User: The target is a VapC family toxin of a type II toxin-antitoxin system, from an unclassified Nitrosomonas.

Target sequence: MNITADTNVLVRACVQDDAQQAQLAADMLRKARRIAVSSTTLCEFVWVLKRAYQYTDADIAKAIRLLIHSKNVVCDMPAIELGLAVFEQGGDFADGIIAFSGVSLGAAEFVSFDKRAVNTLKAQRKKARLLGQK

Starting nanobody, numbered sequentially: EVQLVESGGGLVQAGGSLRLSCAASGFTVSEYPMYWYRQAPGKEREWVAAIFPSGSTKYADSVKGRFTISRDNSKNTVYLQMNSLKPEDTAVYYCNVGRWTPNVGFDEYWGQGTQVTVSS

Advisor: All structures and binding outcomes here are computed predictions, not measurements.

User: What does S54Y do in the binder's CDR2?

Advisor: It gives a predicted loss. S54 hydrogen-bonds to the target's D59 through both side chain and backbone, while the tyrosine candidate has no reliable pose. Losing the small hydroxyl side chain may matter in this setting.

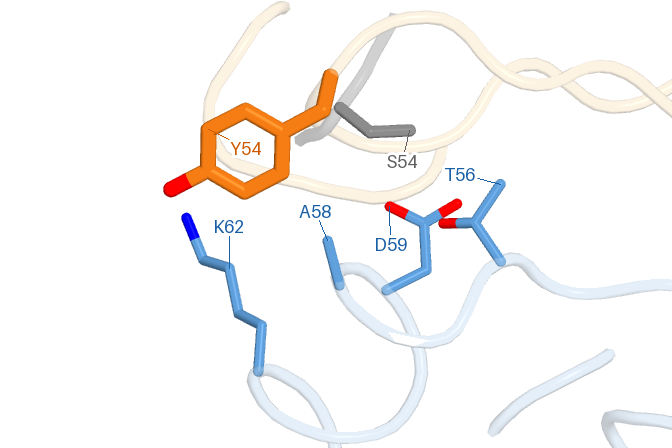
S54Y near target A58, D59 and K62, with the old side chain gray, the new one orange and target residues blue. The close-ups each come from a single predicted structure, whose polar contacts are dashed; the description keeps to bonds found in a majority of the models.

User: What about F52Y with P53E, in the same loop?

Advisor: The calculation disfavors the pair. F52 rests against the target's Y55 and D59, and P53 grazes D59 and K62. The candidate cannot be placed confidently. Glutamate might repel D59, but neither mutation is tested alone.

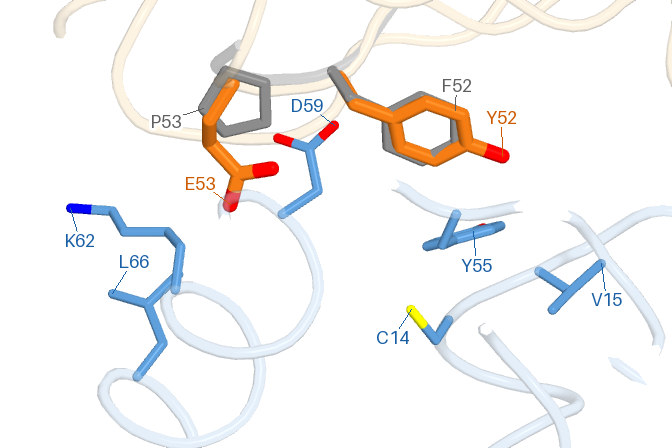
F52Y and P53E, overlaid on the parent pose, near target Y55, D59 and K62.

User: And N103S with F106Y, in CDR3?

Advisor: The modelled interaction gets much stronger, and this becomes the parent sequence. N103 only brushes the target's K71, whereas S103 makes a backbone hydrogen bond to it. Y106 keeps phenylalanine's packing on target A26 and L29 and adds A13. The binder's T101 takes over P102's backbone bond to K71 and gains another to target S70. The loop seems better seated, though the credit cannot be divided.

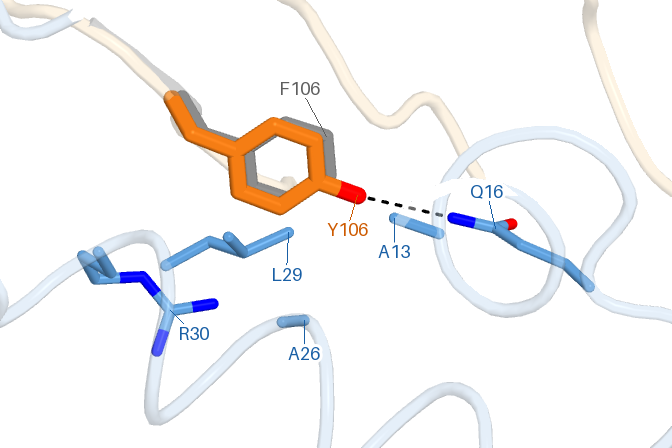
F106Y beside target A13, A26 and L29.

User: How do P102E and Y106L fare together?

Advisor: They bring a large predicted loss. P102 lightly touches target H69, S70 and K71, and Y106 covers target A13, A26 and L29. No dependable pose remains. Removing either the rigid proline or the broad aromatic ring could be responsible.

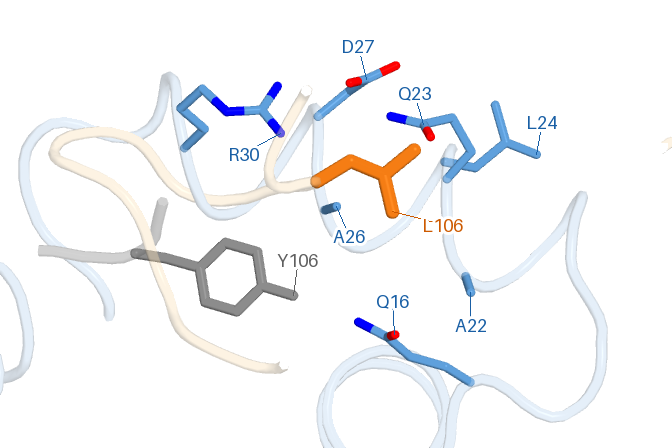
Y106L, overlaid on the parent pose, near target Q23, A26 and R30.

User: What if G105N accompanies Y106F?

Advisor: The calculation strongly disfavors this and finds no convincing pose. G105 skims target S70, K71 and N72. Phenylalanine at 106 already packs on target A26 and L29 in the starting design, so suspicion falls on replacing the flexible glycine, although the pair cannot prove it.

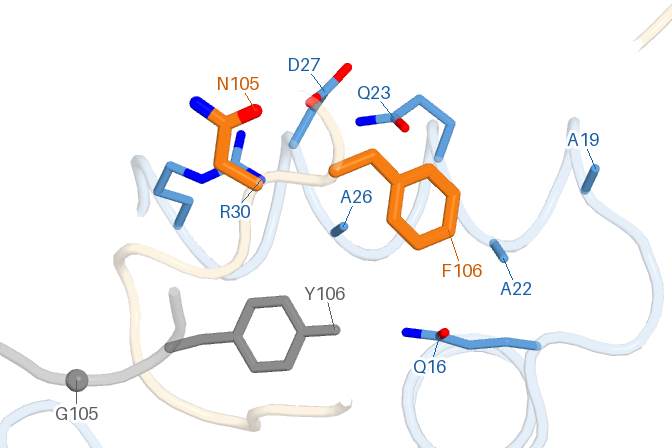
Y106F and G105N, overlaid on the parent pose, near target A26 and R30.

User: What happens with Y35R in CDR1 plus P53Q?

Advisor: The modelled interaction gets much weaker. Y35 hydrogen-bonds to the backbone of target C14 and lies against Q16, while P53 packs on target K62. The candidate's placement is uncertain; its long, flexible side chains may be poor substitutes for rigid rings.

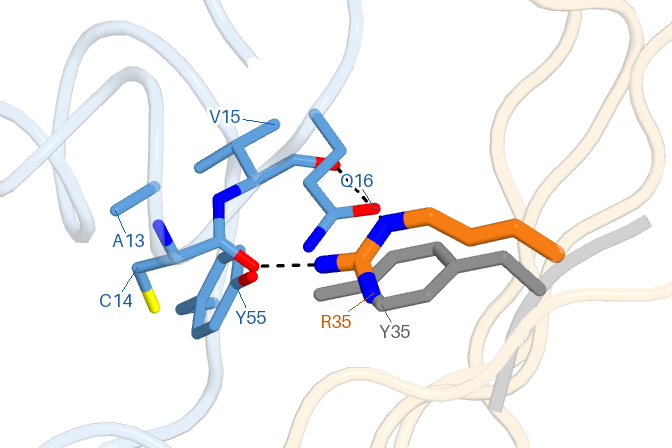
Y35R beside target C14 and Q16.

User: And P53H with S54N?

Advisor: The predicted loss is large. The parent sequence sets P53 against target K62 and bonds S54 to target D59. Asparagine can hydrogen-bond too, yet no trustworthy pose emerges. Replacing proline may alter the CDR2 turn.

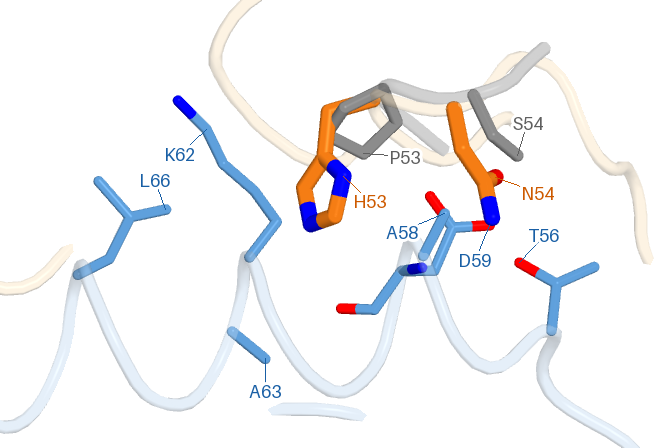
P53H and S54N, overlaid on the parent pose, near target D59 and K62.

User: What do T101I and V104K do in CDR3?

Advisor: They are heavily disfavored by the calculation. T101's backbone bonds to target S70 and K71 give way to a faint touch between I101 and S70. V104 grazes K71, but K104 finds no lasting contact, perhaps through charge repulsion. The binder's P102 regains its bond to K71, while its S56 loses one to target D59.

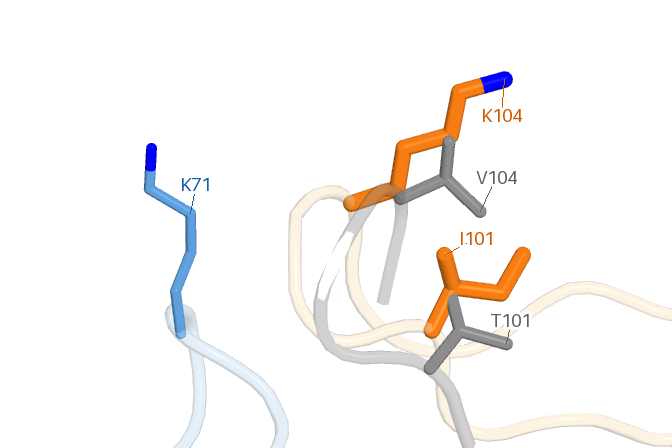
T101I and V104K near target K71.

User: How about S103G with E108F?

Advisor: A large predicted loss follows. G103 lacks serine's backbone bond to target K71, and the binder's T101 loses its bonds too. F108 trades glutamate's hydrogen bond to target Q23 and salt bridge with R30 for packing on Q16, A22, Q23 and A26. New bonds from binder Y106 and W110 apparently fail to compensate.

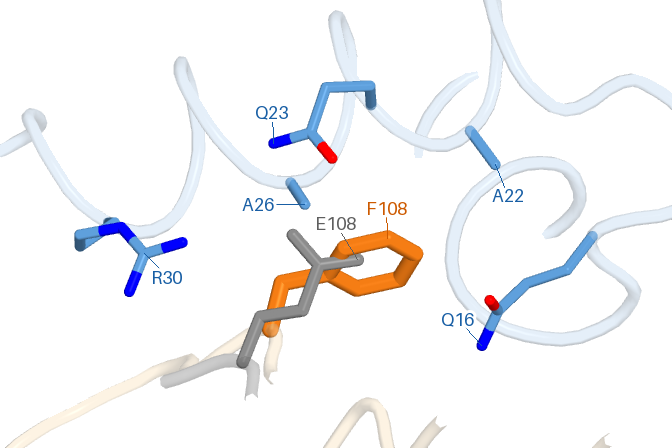
E108F among target Q16, A22, Q23, A26 and R30.

User: And E108Y alone?

Advisor: This is a predicted gain and is carried into the parent sequence. Tyrosine gives up glutamate's bond to target Q23 and salt bridge with R30, but packs on Q23 and A26 and makes a hydrogen bond with R30 involving backbone. The binder's W110 now bonds to Q23. Covering this helix with a large, polar ring seems worth more than the charge pair.

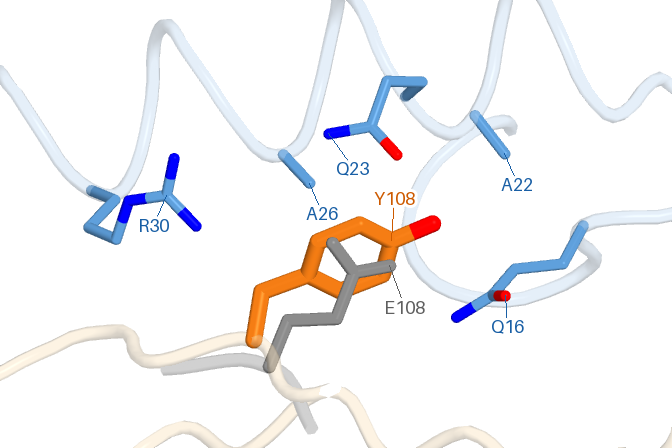
E108Y near target Q23, A26 and R30.

User: What comes of P102V with G105E?

Advisor: The modelled interaction weakens sharply, with no reliable pose. P102 and G105 only brush the target around S70 and K71, so their contacts explain little. Proline and glycine may instead set the loop's shape.

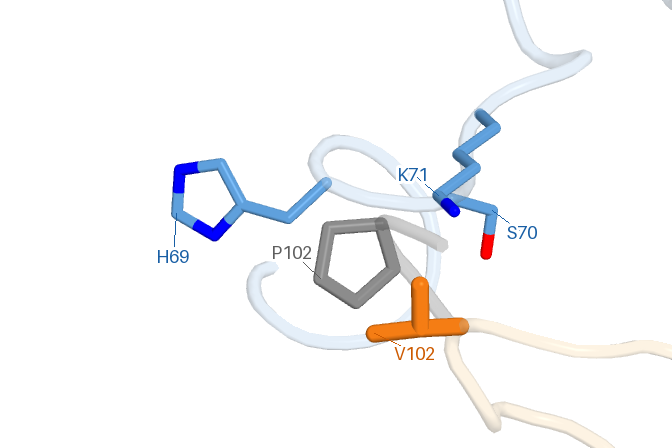
P102V near target H69, S70 and K71.

User: What does Y106S do?

Advisor: The calculation strongly disfavors it. Y106 lies across target A26, L29 and R30, whereas the serine candidate cannot be positioned with confidence. Serine retains a hydroxyl, which suggests that the ring's nonpolar surface is what this patch needs.

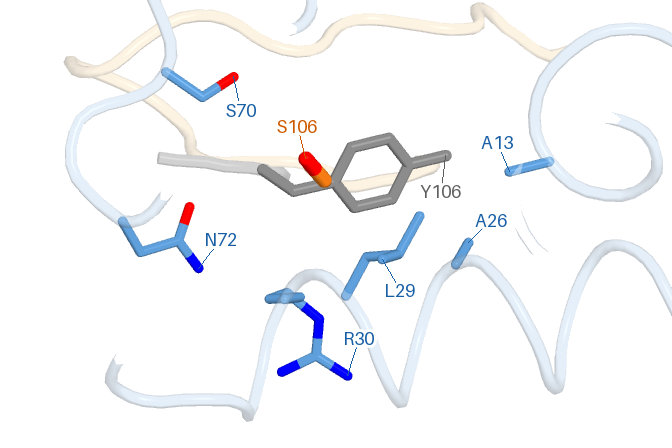
Y106S near target A26, L29 and R30.

User: And Y108H?

Advisor: The modelled interaction gets weaker. Histidine keeps the packing on target A26 but loses tyrosine's contacts with Q23 and R30, probably because it is shorter. The binder's framework Y37 also loses its bond to the backbone of target Q16.

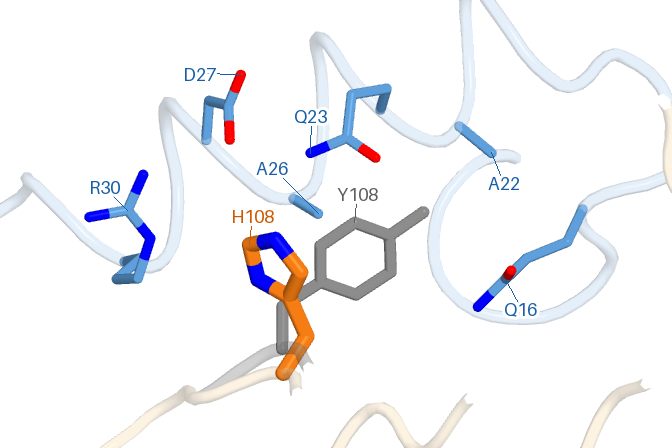
Y108H near target Q23, A26 and R30.

User: How does S54K fare?

Advisor: It produces a large predicted loss. Lysine could in principle pair with target D59, S54's hydrogen-bond partner, but no credible pose appears. A nearby opposite charge is evidently insufficient, and the target's K62 may repel it.

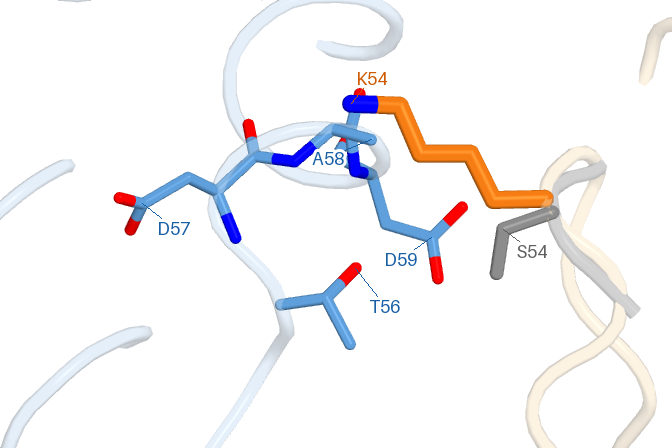
S54K, overlaid on the parent pose, near target A58 and D59.

User: What about G105D alone?

Advisor: The modelled interaction becomes far weaker, and the pose is uncertain. G105 has only glancing contact with target S70, K71 and N72. Asparagine, glutamate and aspartate here all accompany predicted losses, suggesting a need for glycine's small size or backbone freedom.

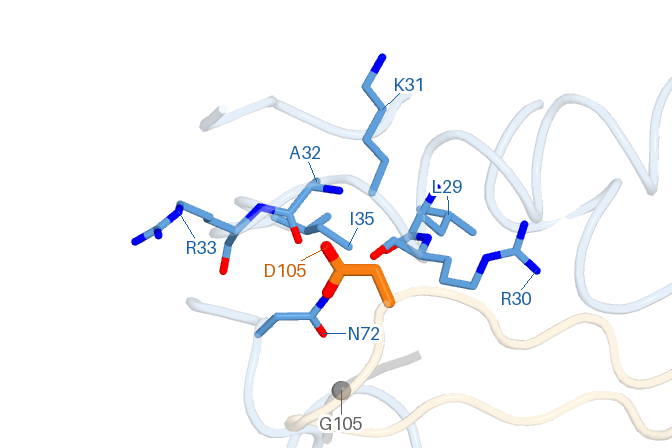
G105D, overlaid on the parent pose, near target R30 and N72.

User: What does S54Y do in the current parent sequence?

Advisor: Here it is favored by the calculation and is kept. Y54 gives up serine's side-chain bond to target D59, retains the backbone bond, and packs on A58, D59 and K62. The binder's G55 also bonds to D59 and its F52 reaches target C14, although Y108 loses its backbone-mediated bond with target R30. The same mutation is disfavored in the starting design, so the intervening CDR3 changes may steady the complex enough to accommodate the ring.

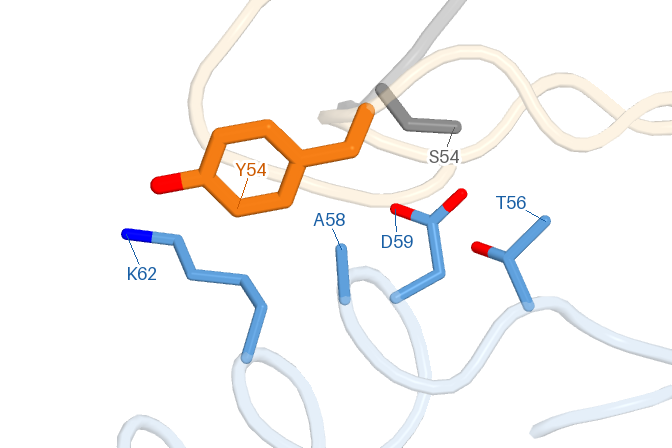
S54Y beside target A58, D59 and K62.

User: And P53R?

Advisor: The predicted loss is large. P53 packs on target K62, and the arginine candidate has no dependable pose. Charge repulsion is possible, but every candidate replacing this proline is disfavored, which points toward a role in shaping the turn.

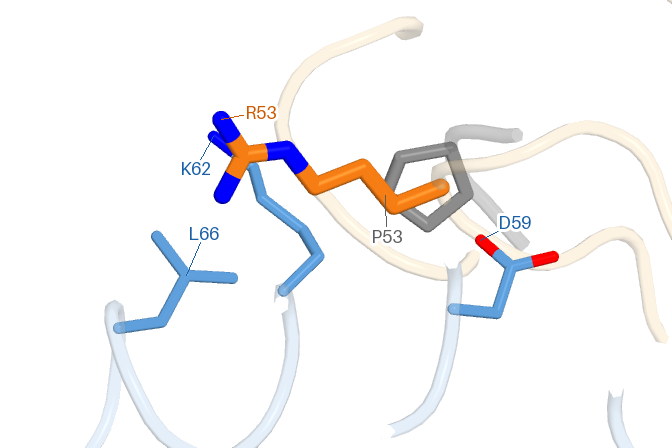
P53R, overlaid on the parent pose, near target D59, K62 and L66.

User: Which design is best overall?

Advisor: The one carrying S54Y, N103S, F106Y and E108Y. It shows a large predicted gain over the start, with a confidently modelled interface.

Its sequence: EVQLVESGGGLVQAGGSLRLSCAASGFTVSEYPMYWYRQAPGKEREWVAAIFPYGSTKYADSVKGRFTISRDNSKNTVYLQMNSLKPEDTAVYYCNVGRWTPSVGYDYYWGQGTQVTVSS

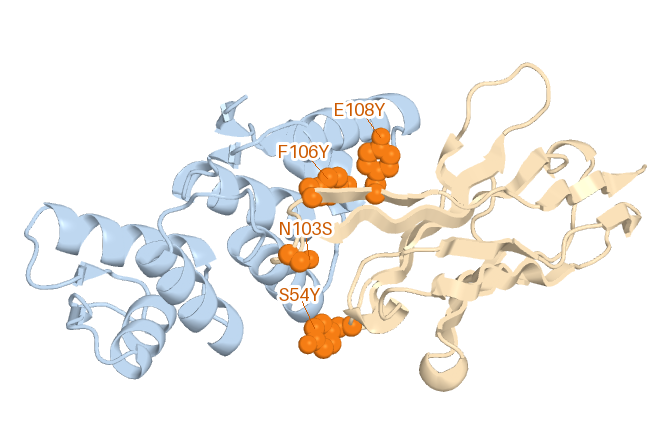
The whole final complex, with the target pale blue, the binder pale orange and side chains differing from the start as orange spheres.

User: What does this target want from a binder?

Advisor: The predictions favor aromatic side chains backed by hydrogen bonds. The binder's W100, never varied, lies against a hydrophobic patch including target L29, I35, L66 and L67. Tyrosines at 106 and 108 cover the target helix from Q23 to R30, and T101, with serine at 103, holds the backbone of target S70 and K71.

In CDR2, binder F52 packs on target Y55, and Y54 and S56 engage target D59, with tyrosine at 54 favored only alongside the CDR3 changes. Binder Y35 and Y37 contact the target around Q16.

The calculations argue against smaller side chains at 106 or 108, lysine at 54, and replacing P53 or G105, which probably shape their loops. P102 also looks worth keeping, though it is only changed in pairs.